# Side-chain replacements in a minibinder against a cyanobacterial PCRF domain-containing protein

The site on this PCRF domain-containing protein from Cyanophyceae posed a problem of mixed chemistry. Its helices displayed leucine, isoleucine, valine and methionine among glutamates and lysines, so a binder had to cover nonpolar surface while accommodating the charges beside it. The binder was a 74-residue minibinder with two helices joined by a loop. All structures and binding effects described here were predicted by computation, not measured.

Target sequence, possibly one domain of the protein: MNNRQRLTDLEDTIERLYDRLGYWEKELAIIRPGSDEKFKLQQRIKRELLPDIRRYEQEYWQLYPMEGVVISEEEAASQLVQVEQAVTSLEQVSAAEYPPEMLALLQEIRAKLDILDSSASAKFKVTIPLIPAIASYELEMDTEGVMYKTWKSIKGGIRRLNSTFFR

Starting binder sequence: NSNEATVEEYQGMLDTIAWIIALVESLRGLMGASGDPRYARIYEIAAQIIAHLEELYRLLEELKEAEEEVDTLQ

Structure prediction before any mutation:
């Protein structure tokens, strides 16, 4: 309940840390390759800044009321499993005993279900693996650009799925 | 903007579900005039498939609508 203020504070903190990452990456690009100065800044980013961003993002999602989002995707996956099981049962009952027209329909149902299964598996993996998968990123050129865009995209999508939380 | 691909993925799944429902209803139509007890079991399985597909459709439609609204909150 009072987590709304903490979530707002975390958003502000995360934004500031991404601004700092972008600034430090610009400084890093200027420093002579292989120098001790460049190595020290790389280590500060890798050992301090990125873990802080990761930690605050993880705290944000731990506090965020995820029940609607997670439950909806889990329910969708569960429904798909039930459809798959039922189509398999239907194929077992029908395949050996029924007219070619019915068999053709069953084959088409199977083909479309396989397309649906493939699309849903790819989508749910992208949507459900939250911050831990994102937090596995490592320092690379333009790390700020990649991480920030990912953070904004996931935050925006999840907030839209839970439309009652932020007003 | 980056959400346009995600919305299209959800829409593709919804279209596929609607197509599967139509195919399962066609299957039930073929069975409808029979009276064969074996068709009664298949009819029940087909009804279960449709019920689950309809719920899946509803859940995915909610997810798609949430993605469509992302740009309005920027």
């Amino acid at each position: 309940m009072n987590n709304r203020q903490r979530l707002t504070d975390l958003e502000d903190t995360i934004e500031r840390l991404y601004d700092r990452l972008g600034y430090w990456e610009k400084e890093l690009a200027i420093i002579r390759p292989g120098s001790d100065e460049k190595f020290k800044l790389q280590q500060r980013i890798k050992r301090e800044l990125l873990p802080d961003i990761r930690r605050y993002e993880q705290e944000y999602w731990q506090l965020y009321p995820m029940e609607g989002v997670v439950i909806s995707e889990e329910e969708a996956a569960s429904q798909l499993v039930q459809v798959e099981q039922a189509v398999t049962s239907l194929e077992q009952v029908s395949a050996a005993e029924y007219p070619p027209e019915m068999l053709a329909l069953l084959q088409e149902i199977r083909a479309k279900l396989d397309i649906l299964d493939s699309s849903a598996s790819a989508k749910f993996k992208v949507t459900i693996p939250l911050i831990p998968a994102i937090a596995s990123y490592e320092l690379e050129m333009d790390t700020e650009g990649v991480m920030y865009k990912t953070w904004k995209s996931i935050k925006g999508g999840i907030r839209r799925l839970n439309s009652t939380f932020f007003r | 903007n980056s959400n346009e691909a995600t919305v299209e993925e959800y829409q593709g799944m919804l279209d596929t579900i609607a197509w599967i429902i139509a195919l399962v209803e066609s299957l039930r139509g073929l069975m409808g005039a029979s009276g064969d007890p074996r068709y009664a079991r298949i009819y029940e399985i087909a009804a279960q498939i449709i019920a689950h597909l309809e719920e899946l459709y509803r859940l995915l439609e909610e997810l798609k609508e949430a993605e469509e609204e992302v740009d309005t909150l920027q």

Each mutant was made from, and compared with, the best design up to that point, called the incumbent. Replacements always refer to the binder.

## 1. E62->R

The replacement E62->R, in helix 2, was predicted to improve binding greatly. The glutamate had only grazed target L161, whereas arginine formed a hydrogen bond to target S72 and a salt bridge with target E75. A long cationic side chain probably suited this acidic stretch. The binder shifted, bringing its L63 against target V69 and S72 and giving up contacts with target R160 and L161. This mutant became the incumbent.

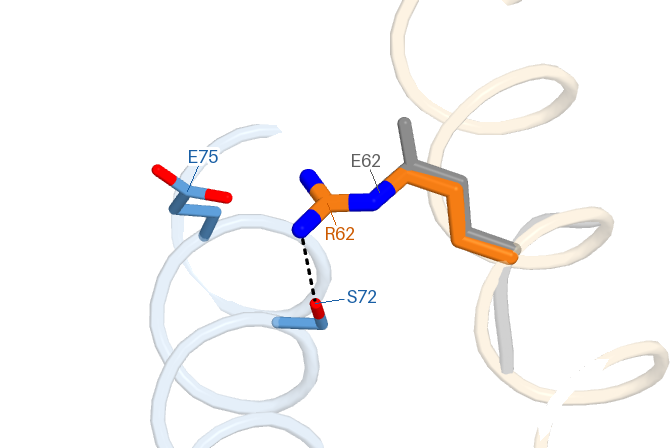
E62->R beside target S72 and E75, with the old binder laid onto the new pose (old side chain gray, new one orange, target residues blue). Throughout, dashed lines are the polar contacts of just the one model drawn; some don't hold up in repeat predictions, and the text doesn't count them.

## 2. R62->N

With R62->N, predicted affinity decreased sharply. Asparagine, shorter and uncharged, kept neither the hydrogen bond to target S72 nor the salt bridge with target E75, which supported a role for arginine's reach and charge. R62 was retained.

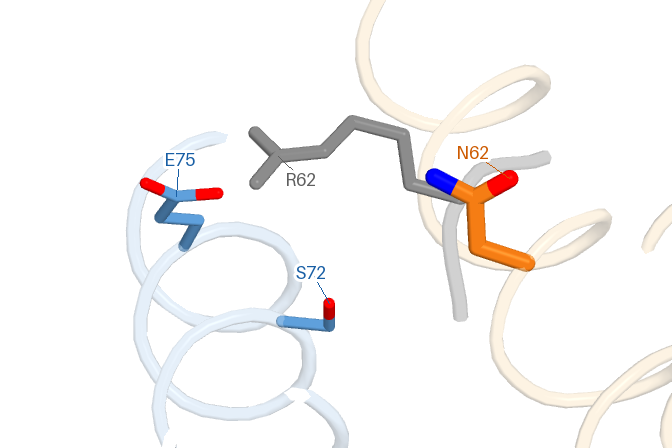
R62->N with target S72 and E75.

## 3. T16->D, I49->W, R62->H

Together, T16->D, I49->W and R62->H were predicted to be strongly deleterious. D16 formed a salt bridge with target K112, and W49 reached beyond target A86 and V87 to L90 and I109, but H62 made no lasting contact and the binder moved. Losing arginine was a plausible cause, given mutant 2, although the bulk of tryptophan may have contributed.

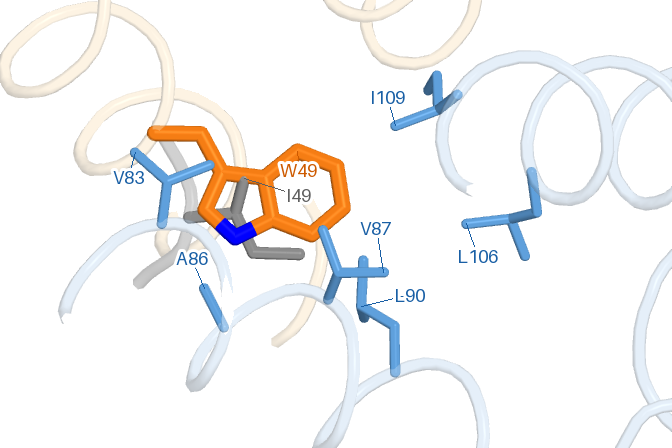
I49->W among target V83, A86, V87, L90, L106 and I109.

## 4. E9->D, I42->P, V70->M

The combination of E9->D, I42->P and V70->M was predicted to be beneficial. Near the end of helix 2, where valine had made no stable contact, M70 lay against target M66 and F165, suitable partners for a flexible nonpolar chain. D9 preserved the salt bridge with target K123 but not that with R160. P42 gave up most of the packing on target L90, V93 and Y98, while nearby binder Y39 gained a hydrogen bond to the backbone of target E97. No single replacement could be credited, and all three passed into the new incumbent.

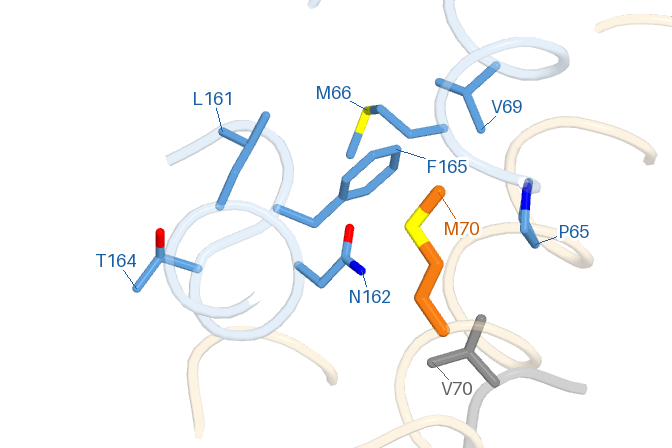
V70->M with surrounding target residues, including M66 and F165.

## 5. L56->H

L56->H was predicted to impair binding. Histidine met the same target residues as leucine (A76, Q79 and L80) and added a hydrogen bond to the A76 backbone. However, the pose changed, separating binder T16 from target K112 and binder M70 from target M66. A polar ring probably fitted this largely nonpolar spot less well.

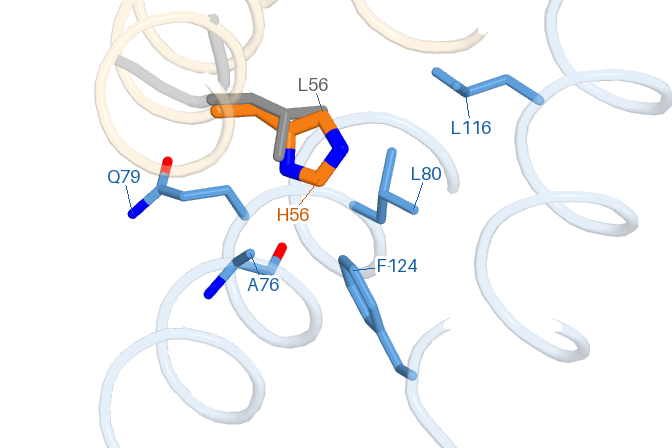
L56->H near target A76, Q79 and L80, with the old binder laid onto the new pose.

## 6. I20->V, L60->H, L73->F

Predicted affinity decreased with I20->V, L60->H and L73->F. In helix 1, the smaller V20 retained target K112 but lost L113 and L116. H60 loosened the contact with target F124, and F73 only brushed target N3. The binder also shifted and lost its D9 salt bridge. Thinner hydrophobic packing was a likely explanation, though it could not be assigned to one position.

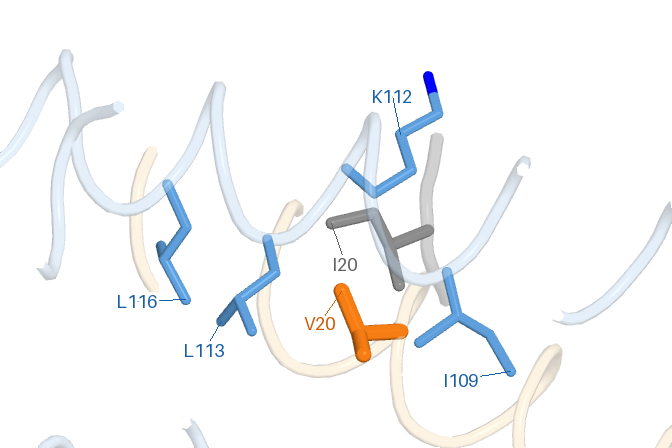
I20->V with target I109, K112, L113 and L116.

## 7. T6->I, S26->T, I49->P

The mutant carrying T6->I, S26->T and I49->P was predicted to bind about as well as the incumbent. I6 gained packing and a backbone hydrogen bond with target K123, and T26 stayed on target L105. P49 kept target A86 but released V87 and L90. Proline usually strains a helix, so gains elsewhere in the shifted pose may have offset a cost. The incumbent was kept.

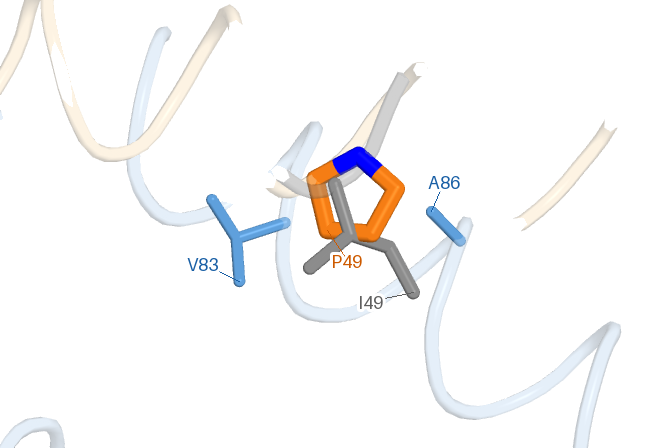
I49->P near target V83 and A86, with the old binder laid onto the new pose.

## 8. I49->K

On its own, I49->K was predicted to be very harmful. Isoleucine had rested on target A86, V87 and L90; lysine lay against V83, A86 and V87. The position remained in contact, so the likely penalty was a charge placed in a nonpolar patch without a counter-charge.

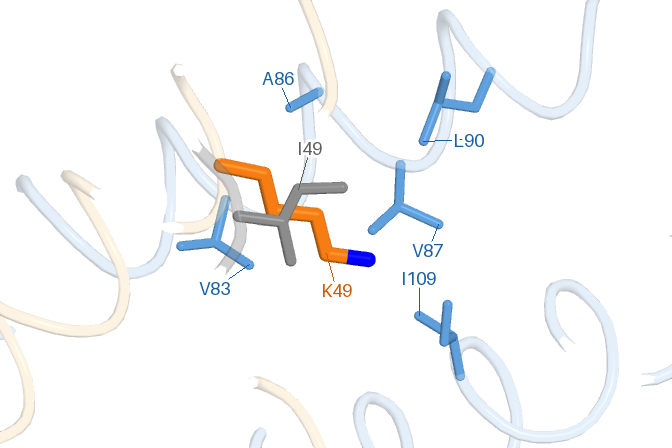
I49->K among target V83, A86, V87, L90 and I109.

## 9. T6->L, T16->E, L30->Y

T6->L, T16->E and L30->Y were jointly predicted to be neutral and were not carried forward. L6 met target S118, E16 paired with target K112, and Y30 added target L105 to the existing contacts with E101 and M102. Meanwhile binder D9 lost target K123, which paired with binder E67 instead. Gains and losses appeared to balance.

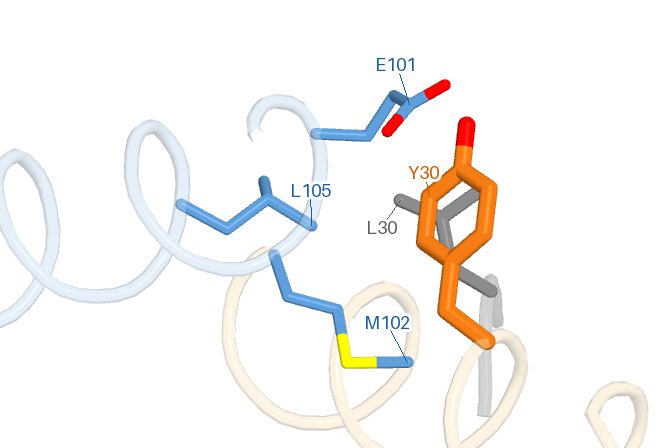
L30->Y with target E101, M102 and L105.

## 10. A5->L, L23->V, L27->H

A large decrease in predicted affinity followed A5->L, L23->V and L27->H. The mutant could not be placed reliably on the target, so its contacts were unknown. In the incumbent, A5 had no regular partner, L23 covered target E108 and I109, and L27 covered target M102, L105 and I109. Shortening one leucine and making the other polar may have disrupted the hydrophobic face of helix 1.

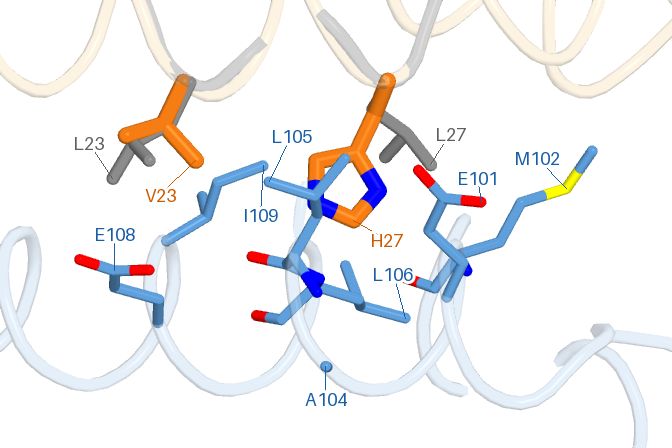
L27->H and L23->V laid onto the earlier design's pose, near target M102, L105, E108 and I109.

## 11. V24->L, L30->N, L59->G

V24->L, L30->N and L59->G were predicted to impair binding severely. No trustworthy pose was obtained, leaving only the old contacts as a guide: V24 on target I109, L30 on target E101 and M102, and L59 on target E75 and A76. Asparagine and glycine both removed nonpolar surface, and glycine may also have destabilized helix 2.

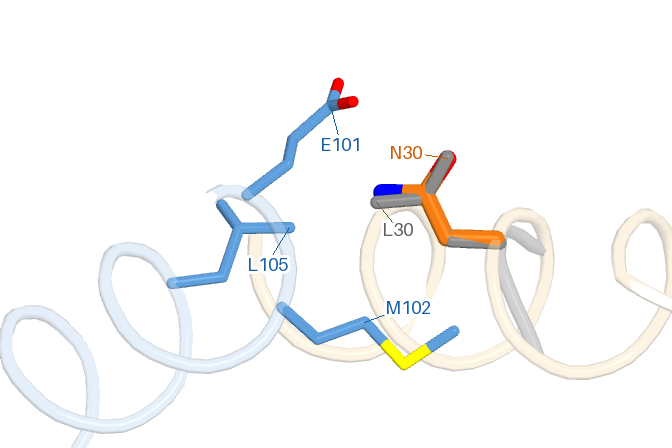
L30->N laid onto the earlier design's pose, near target E101, M102 and L105.

## 12. N3->Q, L23->W, L63->Y

The set N3->Q, L23->W and L63->Y was predicted to be highly deleterious. Position 3 stayed off the interface. W23 added target L105 and K112 to its partners, while Y63 exchanged target V69 for A76 and hydrogen-bonded to the backbone of target S72 and E73. These contacts did not explain the result, although the larger rings may have disturbed the overall fit, since binder Y39 and M70 each lost some packing.

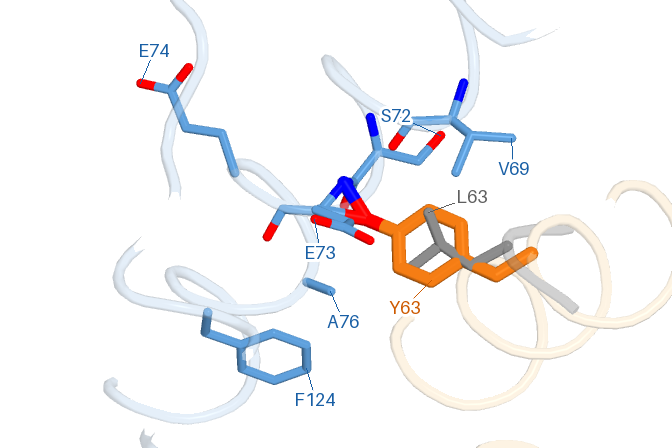
L63->Y with target residues including V69, S72, E73 and A76.

## 13. L30->V, L63->I, M70->L

Predicted affinity was essentially unchanged by L30->V, L63->I and M70->L. V30 and I63 kept the partners of the leucines they replaced. L70 left target M66 and F165 for target N3, L7, Y64 and P65, with a backbone hydrogen bond to N3. These positions appeared to tolerate other aliphatic side chains, but the incumbent remained.

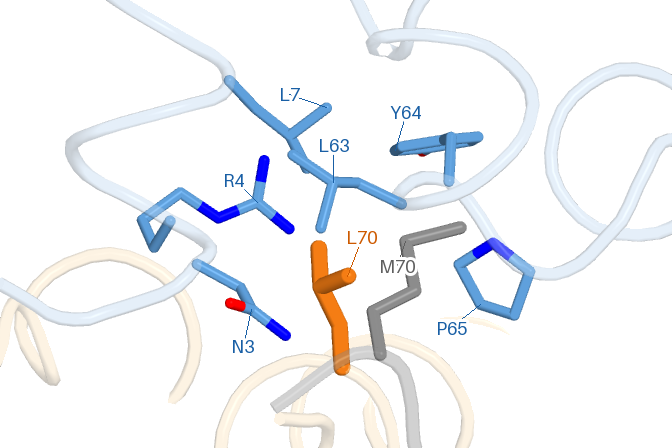
M70->L near target N3, L7, Y64 and P65, with the old binder laid onto the new pose.

## 14. Y10->K, R62->H, L73->E

Combining Y10->K, R62->H and L73->E was predicted to be harmful. In an altered pose, K10 hydrogen-bonded to the backbone of target K123 and K125, and binder E73 met target K149. H62 left target S72 for R160, L161, T164 and F165. The new contacts apparently did not make up for losing the arginine hydrogen bond and the salt bridge between binder D9 and target K123.

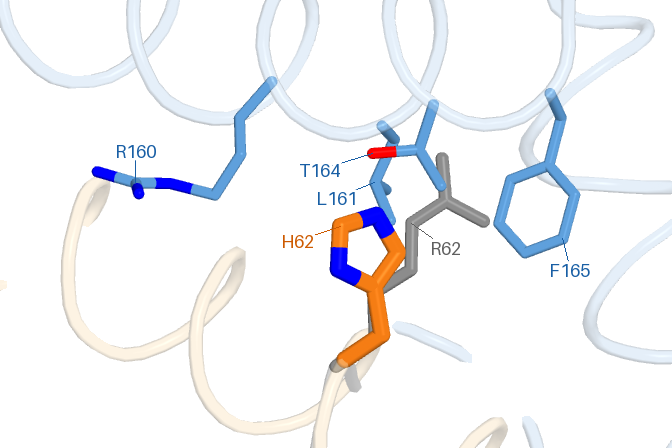
R62->H near target R160, L161, T164 and F165, with the old binder laid onto the new pose.

## 15. A5->L, L23->M, I45->E

With A5->L, L23->M and I45->E, predicted affinity decreased. L5 remained away from the target, and M23 preserved the contacts with target E108 and I109. E45, however, only skimmed target A86 and L90, where isoleucine had packed. A carboxylate facing this nonpolar patch was the most plausible cause, though it was not tested alone.

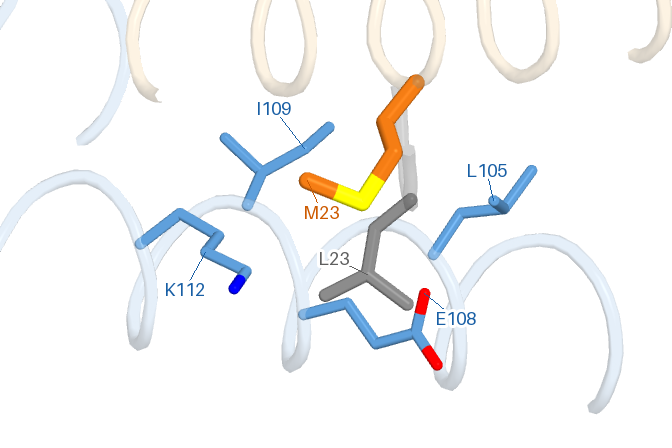
L23->M with target L105, E108, I109 and K112.

## 16. L59->I

L59->I was predicted to be harmless but offered no clear gain and was not adopted. Isoleucine kept target E75 and A76 and added S72, as suited a side chain of similar size and character. Binder R62 recovered a salt bridge with target E75 that the incumbent lacked, while binder M70 lost target M66.

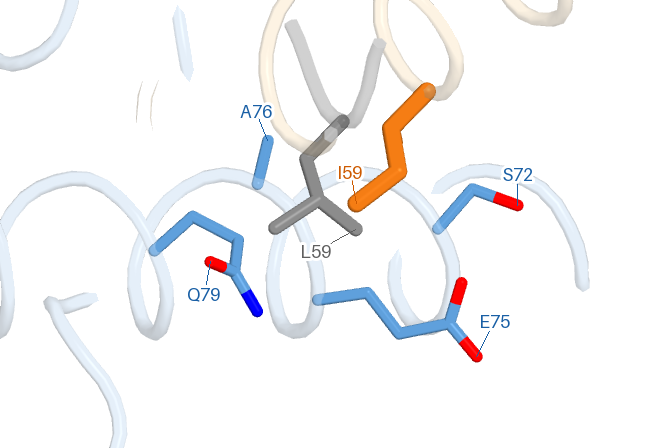
L59->I with target S72, E75, A76 and Q79.

## 17. T6->K, I49->F, M70->Q

T6->K, I49->F and M70->Q were predicted to impair binding. K6, like threonine, hardly engaged target K123. F49 added target V83 and I109 to its partners, whereas the polar Q70 lost methionine's packing on target M66 and F165. Either that loss or crowding by the phenyl ring could have been responsible.

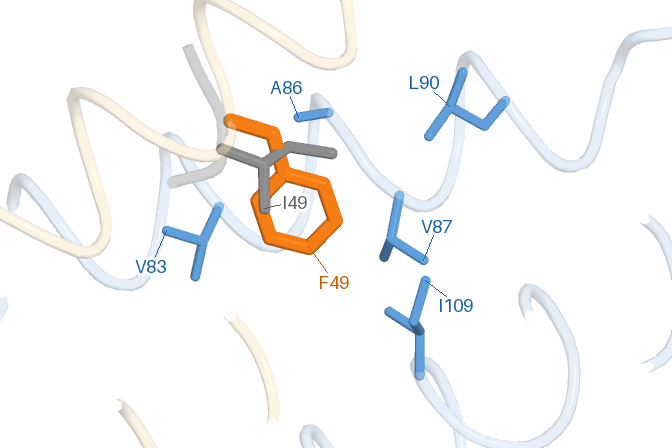
I49->F among target V83, A86, V87, L90 and I109.

## 18. L27->E

Predicted affinity fell steeply with L27->E. Glutamate still lay against target M102 and L105 but no longer reached I109, and binder Y39 lost its contacts with target E97. As with lysine at position 49, the probable cost was removing water from a charge among hydrophobic residues.

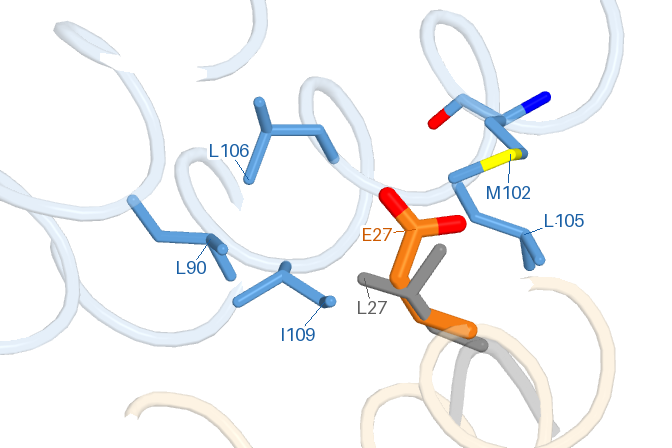
L27->E among target L90, M102, L105, L106 and I109.

## The best design and what the target favored

Mutant 4 was the best design overall. It carried E9->D, I42->P, E62->R and V70->M, and was predicted to bind far better than the starting binder, with a confidently modelled interface.

Final binder sequence: NSNEATVEDYQGMLDTIAWIIALVESLRGLMGASGDPRYARPYEIAAQIIAHLEELYRLLERLKEAEEEMDTLQ

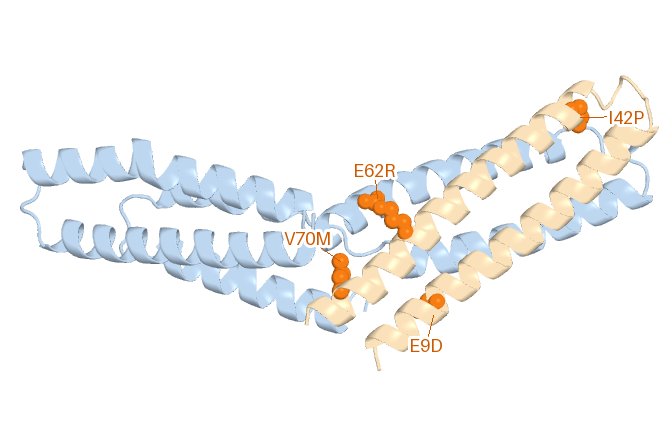
The final complex, with the target pale blue, the binder pale orange and side chains that differ from the start as orange spheres.

The predictions favored an aliphatic face across both binder helices. On helix 1, I20, L23 and L27 covered the target stretch from M102 to L116; on helix 2, I45, I49 and L56 covered the target stretch from A76 to L90. Single replacements gave the clearest support for nonpolar side chains at positions 27, 49 and 56. Conservative aliphatic exchanges were tolerated at 30, 59, 63 and 70.

Around that face, the predictions favored arginine at binder position 62, beside target S72 and E75. With less direct evidence, they also favored an acidic residue at 9, facing target K123, and a nonpolar one at 70.

The changes to avoid were charged or polar groups within the hydrophobic face and shorter substitutes for R62. Large aromatics at 23, 49 or 63 appeared only in combined mutants with lower predicted affinity, where added contacts did not bring better predicted binding.